# Substitutions in a helical minibinder against L-threonylcarbamoyladenylate synthase

A proline in a surface helix, flanked by aliphatic and acidic side chains, marked the centre of the site on the target, a bacterial L-threonylcarbamoyladenylate synthase. Binding was never measured: all structures and outcomes described here were computed.

Target sequence: MNGPADLARCLAAGEAVLFPTDTLPALACRPAVAALLWRLKQRPADKPLILMGADLPQLIEVLAVPWQQAWLEQARCSWPGAVTLVLPITGALTDHLHPGGTSLGLRVPACERARELLRLSGPLATTSANRSGQPAATTAAEAARQFPGLARLEPLPWPPGSGQASTVLAWRGEERSDDPWAVLRPGATPAPGAGGA

Starting binder sequence: MHPADDIMEYLLELLANFPDRELNARDRGLKDEIRRRAKAHLANADRMTDAEKQAELAIVLRFRRELNQSFHARMQ

Backbone model:
């Protein structure tokens, strides 16, 4: 009833939707209408959203910027997975998801249910499925209670996620450092490969 | 090495995610075109400008998206 194709149609119509990830359920919409998510969550305007994609090539295509080798290496080690990479990317997508900012958080989730949707919809603006000040939803029922009337991905029940937000790594740049990534938020997965220490 | 070159090598590696026996004729054609263009790009990389590399990468990424969508739609 609300399979991936049905949700992709809702998204194309400019609506927000709910779907599972390997961390926490997502509230999502197309990037061009990302302001909808701030309204739905009553989220402070200075809290950026994450661009979620089905795979690394999808994100590379939509961003259309040169990717540094270090970004590719970290992405290949981290994704699909519970890691968000914050890269110094500007452009229309950053303007939509991080107004006034000069960086963009990116993720390819490990949840196959999420990736099936993202293959059809394209990359989405995403955030945790909760109103500001409320606990993040961890189930489809909790997400639906906080956002009644939004389509949620079927079938139910959703596979459980970790219940813990993704690890957030921010690119520090090419300065001389044994660790060019800053850990902005420890999360569900330690930084694989490049970051461990 | 230019970042587009690294991405082309990666796209060639990812073709293993689309085994030939699981592709119909159209999808095999897309896979073959991706392989052909990526290899030609890498062979010609030292003679390409940055703008030419980015333009070729955009084409290959579009074909990859089409293959990926078609392949996974059939697997539903």
């Amino acid at each position: 009833m609300n399979g991936p194709a049905d949700l992709a149609r809702c998204l194309a119509a400019g609506e927000a939707v709910l779907f599972p990830t390997d961390t926490l359920p997502a509230l999502a919409c197309r990037p061009a209408v990302a302001a909808l998510l701030w309204r739905l969550k009553q989220r402070p305007a200075d809290k950026p959203l994450i661009l979620m994609g089905a795979d690394l090539p999808q994100l590379i295509e939509v961003l259309a910027v040169p990717w540094q080798q270090a970004w590719l290496e970290q992405a290949r080690c981290s994704w699909p997975g519970a890691v968000t990479l914050v890269l110094p990317i500007t452009g229309a997508l950053t303007d939509h998801l991080h107004p006034g900012g000069t960086s963009l958080g990116l993720r390819v989730p490990a949840c196959e249910r999420a990736r099936e949707l993202l293959r059809l919809s394209g990359p989405l603006a995403t955030t945790s499925a909760n109103r500001s000040g409320q606990p993040a939803a961890t189930t489809a029922a909790e997400a639906a209670r906080q956002f009644p009337g939004l389509a949620r991905l079927e079938p139910l029940p959703w596979p459980p996620g970790s219940g813990q937000a993704s690890t957030v790594l921010a690119w520090r740049g090419e300065e001389r450092s044994d660790d060019p990534w800053a850990v902005l938020r420890p999360g569900a997965t330690p930084a694989p490969g490049a970051g461990g220490a | 090495m230019h970042p587009a070159d690294d991405i082309m090598e990666y796209l060639l590696e990812l073709l293993a995610n689309f085994p030939d026996r699981e592709l119909n004729a159209r999808d095999r054609g897309l896979k073959d075109e991706i392989r052909r263009r990526a290899k030609a790009h890498l062979a010609n990389a030292d003679r390409m400008t940055d703008a030419e590399k980015q333009a070729e990468l955009a084409i290959v990424l579009r074909f990859r998206r089409e293959l990926n969508q078609s392949f996974h739609a059939r697997m539903q």

The 76-residue binder approached this proline, target Pro57, with its first and third helices. Each design was made from, and compared with, the best obtained so far, termed the working design.

## p.Glu13Val and p.Leu61Ala

Binder Glu13, in helix 1, formed a salt bridge with target Arg76, while Leu61, in helix 3, lay against target Pro57, Ile60 and Glu61. Replacing both was predicted to destabilize the complex severely. The binder could not be placed reliably; the lost charge, the reduced hydrophobic bulk or both may have been responsible.

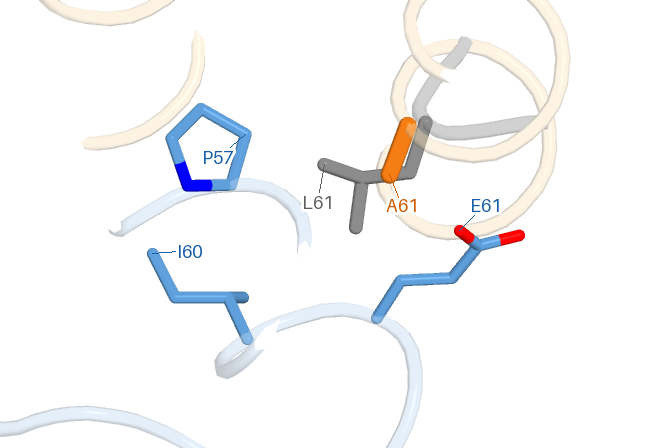
Overlay of p.Leu61Ala near target Pro57, Ile60 and Glu61, with the old side chain gray, the new one orange and target residues blue. Here and below, any dashes link polar atoms that lie close in one sampled model; the text counts only contacts that most of the models share.

## p.Arg65His and p.Gln69Asp

In binder helix 3, Arg65 packed and paired with target Glu61, and Gln69 hydrogen-bonded to the backbone of target Arg119. This design scored far below the working design. No dependable arrangement emerged, perhaps because histidine, short and mostly neutral, replaces arginine poorly, although Asp69 may have contributed.

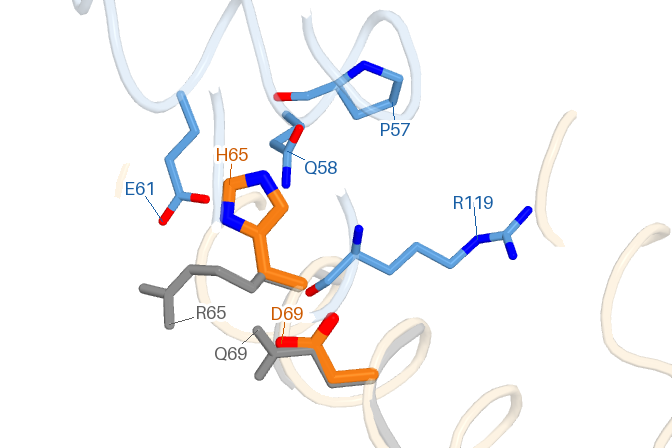
Overlay of p.Arg65His and p.Gln69Asp near target Glu61 and Arg119.

## p.Asn68Arg and p.Gln76Met

Binder Asn68, in helix 3, hydrogen-bonded to target Asp55; the terminal Gln76 had no regular partner. The modelled interaction became much weaker, and its geometry uncertain. Arginine may have been too long for position 68 despite the nearby acid, but it was not tested alone.

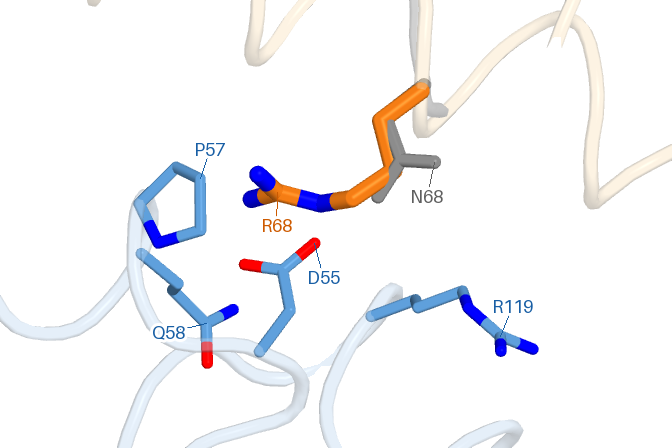
Overlay of p.Asn68Arg near target Asp55, Pro57, Gln58 and Arg119.

## p.Pro3Trp and p.Arg21Glu

Binder Pro3, early in helix 1, rested on target Trp67, whereas the loop residue Arg21 made no lasting contact. The pair came out ahead in the prediction and was carried forward. Trp3 lay against target Val65 and Pro66, Glu21 remained unengaged, and binder Gln76 reached target Glu116. The broad indole ring plausibly covered more of the target loop, though a contribution from the charge reversal could not be excluded.

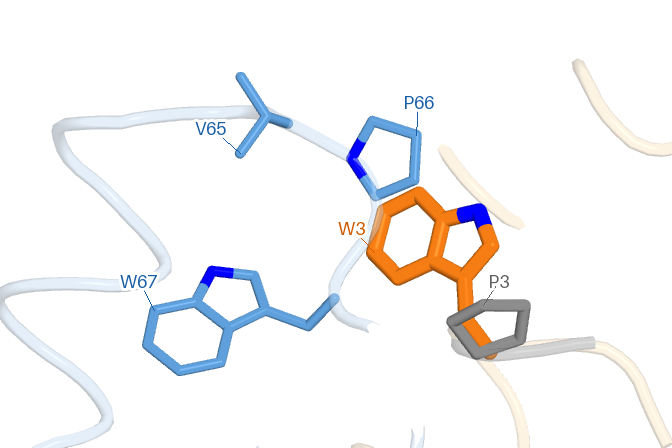
The p.Pro3Trp substitution beside target Val65, Pro66 and Trp67.

## p.Asp6Ser and p.Asn68Ser

Binder Asp6, in helix 1, touched target Gln69, and Asn68 bonded to target Asp55. The two serines were predicted to stabilize the complex, and both were retained. Ser6 hydrogen-bonded to target Gln69, a possible source of the gain, while Ser68 had no steady partner, suggesting that the asparagine's bond was dispensable.

Elsewhere, binder Ile7 packed against target Leu72, and binder Gln76 moved from target Glu116 to Pro4 and Leu120. Binder Trp3 lost target Val65, and binder Gln69 lost its backbone bond to target Arg119.

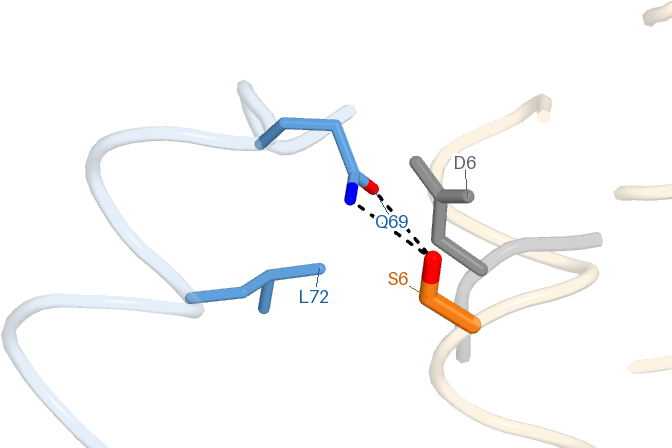
The p.Asp6Ser substitution beside target Gln69 and Leu72.

## p.Ile7Met, p.Asn17Asp, p.Asp27Glu and p.Asp46Glu

Binder Ile7 contacted target Ile60 and Leu72; Asn17 in helix 1, and Asp27 and Asp46 in helix 2, had no consistent target contacts. This combination scored above the working design and replaced it. Met7 kept the isoleucine's partners and added target Pro57, while the other new residues stayed unengaged. Binder Trp3 gained target Ile60 and a hydrogen bond to the backbone of target Trp67, binder Gln54 met target Pro66, and binder Tyr10 left target Pro57. The longer, flexible methionine probably fitted this hydrophobic patch more closely, although its effect was not isolated.

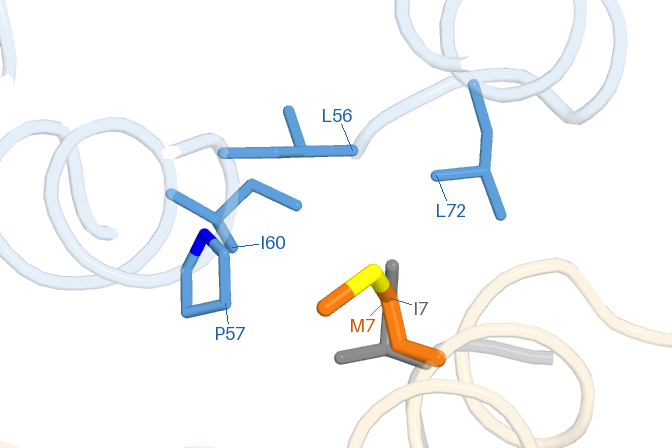
The p.Ile7Met substitution among target Leu56, Pro57, Ile60 and Leu72.

## p.His2Gln and p.Arg62Asn

Binder His2, in the opening loop, only grazed target Gln69, as Arg62 in helix 3 did target Glu61. The substitutions were predicted to be tolerated, with essentially no change, and were not adopted. Gln2 settled against target Gln69 and Asn62 remained marginal, consistent with both positions being peripheral.

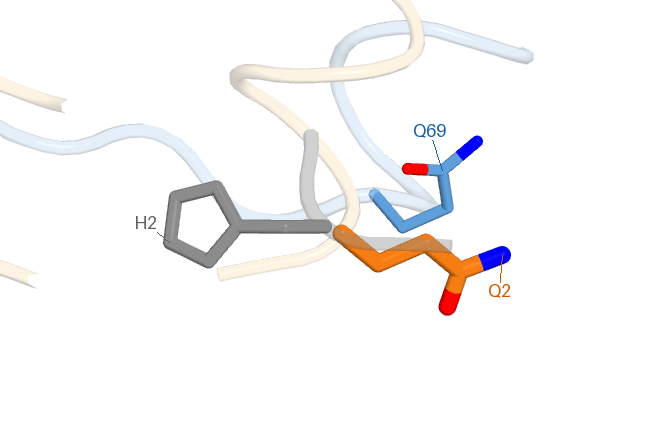
The p.His2Gln substitution beside target Gln69.

## p.Tyr10Trp and p.Arg65Leu

Binder Tyr10, in helix 1, lay against target Leu56 and Arg76, and Arg65 paired with target Glu61. The design came out far behind in the prediction. Trp10 preserved the tyrosine's contacts, but Leu65 scarcely reached target Glu61. The missing salt bridge was the likelier cause, though the larger ring may also have carried a cost.

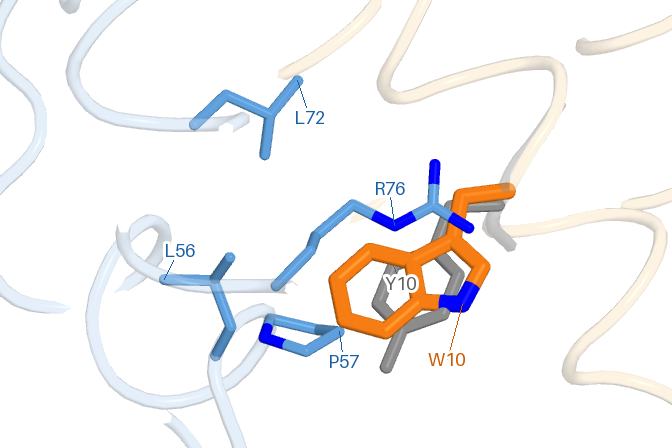
The p.Tyr10Trp substitution among target Leu56, Pro57, Leu72 and Arg76.

## p.Tyr10Arg, p.Leu61Met, p.Arg65Val and p.Ser68Arg

Binder Tyr10 contacted target Leu56 and Arg76, Leu61 and Arg65 together covered target Pro57, Ile60 and Glu61, and Ser68 was free. The set was predicted to be highly damaging. With no credible placement, blame could not be assigned, although valine could not have preserved the salt bridge.

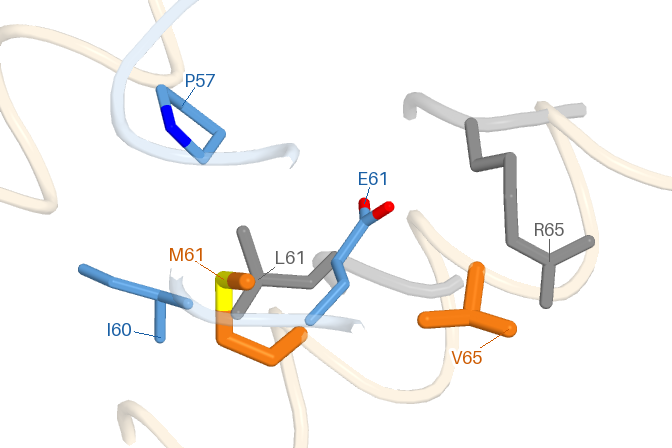
The p.Leu61Met and p.Arg65Val substitutions near target Pro57, Ile60 and Glu61.

## p.Tyr10Trp and p.Leu11Val

Next to binder Tyr10, which covered target Leu56 and Arg76, Leu11 rested on target Pro57. The modelled interaction weakened sharply, leaving the new contacts unresolved. The shorter, branched valine may have fallen short of the proline, but tryptophan, present in an earlier large loss, was also suspect.

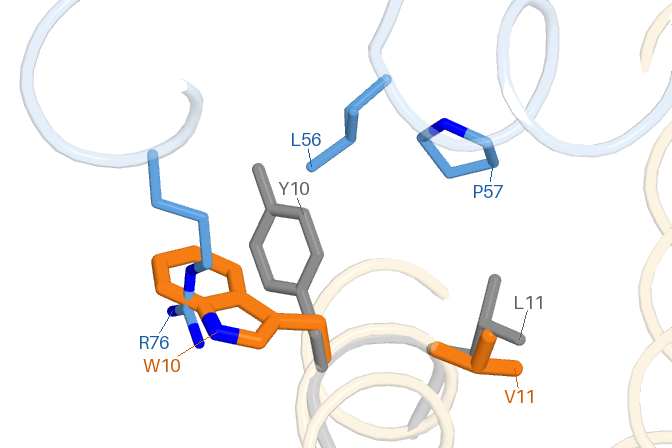
Overlay of p.Tyr10Trp and p.Leu11Val near target Leu56, Pro57 and Arg76.

## p.Met7Asp and p.Leu61Asn

Binder Met7 and Leu61 converged from separate helices on target Pro57 and Ile60. Their replacement was predicted to destabilize the complex greatly. No trustworthy binding mode remained, probably because burying polar groups against a nonpolar patch strips them of water with little compensation.

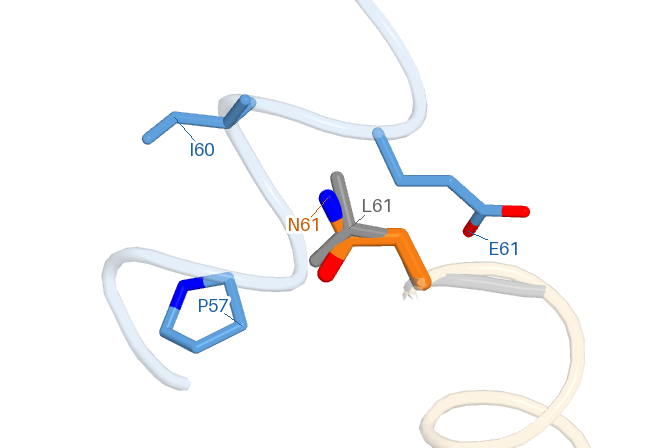
Overlay of p.Leu61Asn near target Pro57, Ile60 and Glu61.

## p.Glu9Tyr and p.Arg64Tyr

Binder Glu9, in helix 1, had no stable partner, whereas Arg64, in helix 3, formed a salt bridge with target Asp55 and leaned on target Pro57. The result scored below the working design. Tyr9 stayed unengaged and Tyr64 kept only the proline contact, suggesting that the charge mattered. Binder Gln69 regained its bond to target Arg119, but binder Gln76 lost target Pro4 and Leu120.

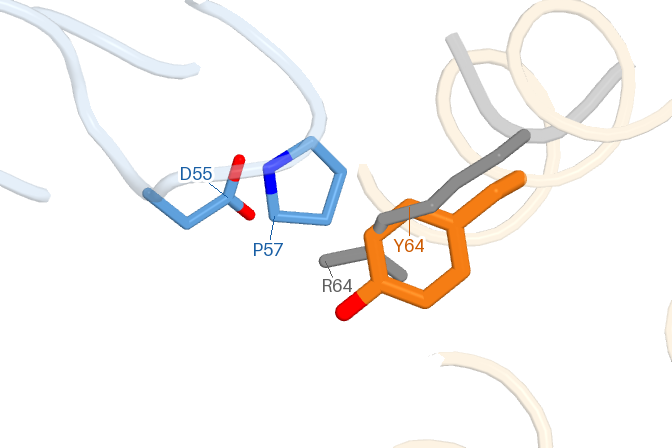
The p.Arg64Tyr substitution beside target Asp55 and Pro57.

## p.Leu61Asn and p.Arg62His

Binder Leu61 covered target Pro57, Ile60 and Glu61, the last of which Arg62 brushed. The prediction put this design far behind. Asn61 touched target Pro57 and bonded to its backbone but lost the leucine's other partners; His62 remained marginal, and binder Gln76 left target Pro4 and Leu120. A hydrogen bond apparently could not replace the hydrophobic packing.

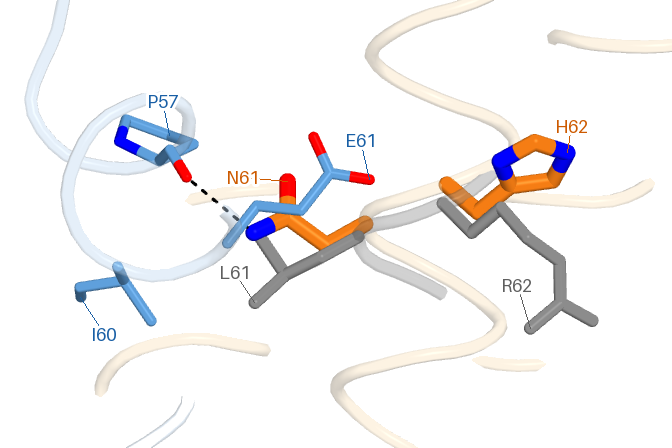
The p.Leu61Asn and p.Arg62His substitutions near target Pro57, Ile60 and Glu61.

## p.Tyr10Arg and p.Leu14Tyr

Along binder helix 1, Tyr10 met target Leu56 and Arg76, and Leu14 met target Pro57. The modelled interaction became weaker. Arg10 lost target Leu56 but packed against target Leu72 and Arg76, bonded to the backbone of that Leu72 and paired with target Glu73. Tyr14 retained the proline, and the backbone of binder Met1 bonded to target Gln69. Repulsion between Arg10 and target Arg76, or the bulk of Tyr14, may have outweighed these additions.

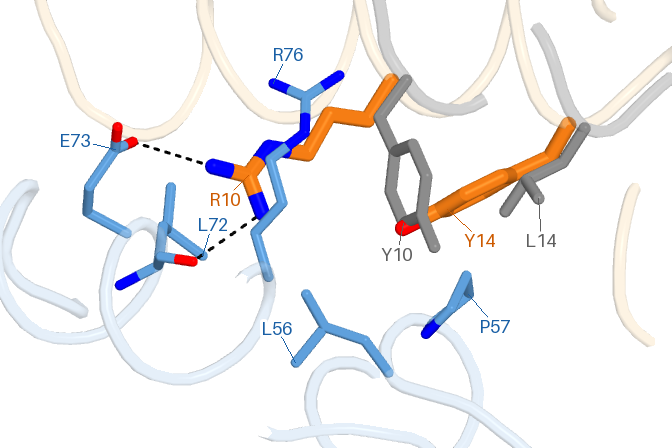
The p.Tyr10Arg and p.Leu14Tyr substitutions near target Pro57, Leu72, Glu73 and Arg76.

## p.Arg62Glu, p.His72Arg, p.Ala73Val and p.Gln76Phe

Binder His72, late in helix 3, lay against target Arg119, and Gln76 against target Pro4 and Leu120; Arg62 and Ala73 skimmed target Glu61 and Leu120, respectively. The combination scored far below the working design and had no well-defined position on the target. Like charges may have clashed, Glu62 with target Glu61 and Arg72 with target Arg119.

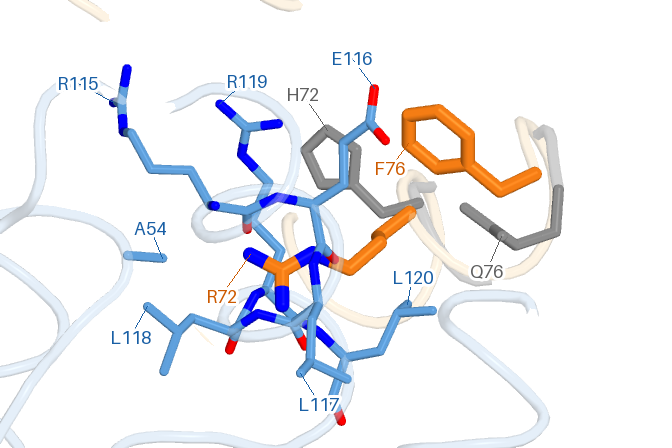
Overlay of p.His72Arg and p.Gln76Phe near target Glu116, Arg119 and Leu120.

## p.Leu11Trp, p.Glu13Trp, p.Arg62Lys and p.Arg65Lys

Binder Leu11 touched target Pro57, Glu13 and Arg65 paired with target Arg76 and Glu61, and Arg62 was peripheral. These substitutions were predicted to be severely damaging. No contacts could be assigned reliably. The lysines conserved charge, so crowding by the tryptophans and loss of the Glu13 salt bridge were plausible causes.

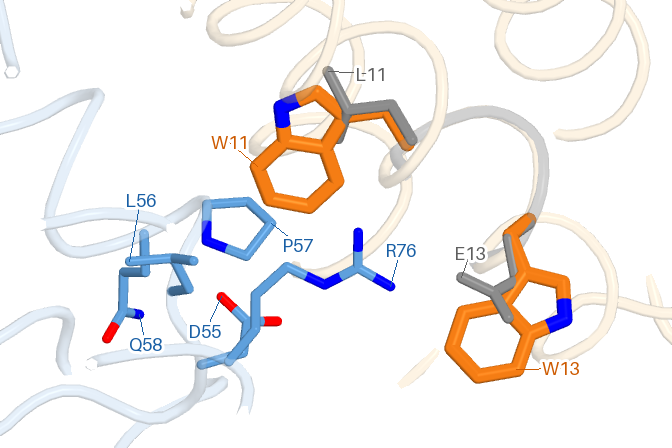
Overlay of p.Glu13Trp and p.Leu11Trp near target Leu56, Pro57 and Arg76.

## p.His72Trp and p.Ala73Leu

Binder His72 rested on target Arg119, and Ala73 lay just within reach of target Leu120. The modelled interaction became far weaker. The binder shifted, bringing Trp72 onto target Pro66 and leaving Leu73 without a partner, which suggested that the original arrangement could not accommodate the added bulk.

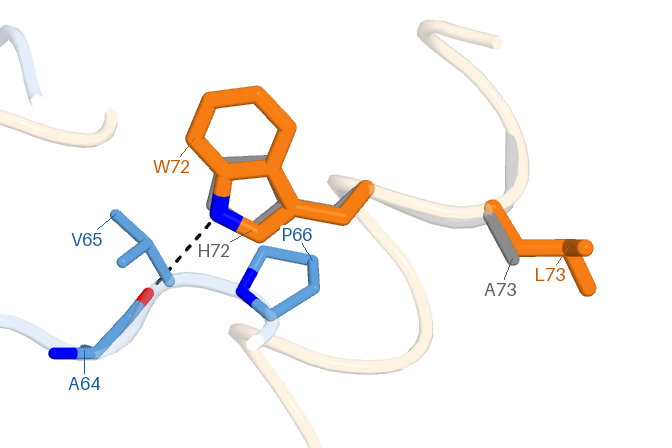
The p.His72Trp and p.Ala73Leu substitutions with target Ala64, Val65 and Pro66, the earlier binder superposed.

## The final design and the preferences of the site

The best design overall carried p.Pro3Trp, p.Asp6Ser, p.Ile7Met, p.Asn17Asp, p.Arg21Glu, p.Asp27Glu, p.Asp46Glu and p.Asn68Ser. It came out far ahead of the starting binder, with a confidently predicted interface.

Final binder sequence: MHWADSMMEYLLELLADFPDEELNARERGLKDEIRRRAKAHLANAERMTDAEKQAELAIVLRFRRELSQSFHARMQ

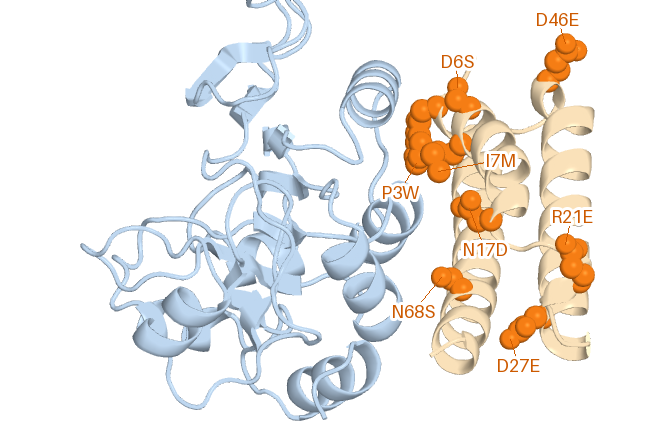
The final complex, with the target pale blue, the binder pale orange and side chains differing from the start as orange spheres.

Because substitutions always came in groups, preferences at individual positions remained inferences. The predictions favored a hydrophobic centre over target Leu56, Pro57 and Ile60, supplied by a flexible Met7, an aromatic Tyr10 and leucines at binder positions 11, 14 and 61. Around it they favored complementary charges: binder Glu13, Arg64 and Arg65 opposite target Arg76, Asp55 and Glu61. At the edges, they favored a large aromatic at binder position 3 against target Pro66 and Trp67, and a small hydrogen-bonding residue at position 6 beside target Gln69. The changes to avoid, on this evidence, were a small or polar residue at binder position 61, an acid at 7, tryptophan or arginine at 10, arginine at 68, removal of the salt bridges, and extra bulk at 72 and 73.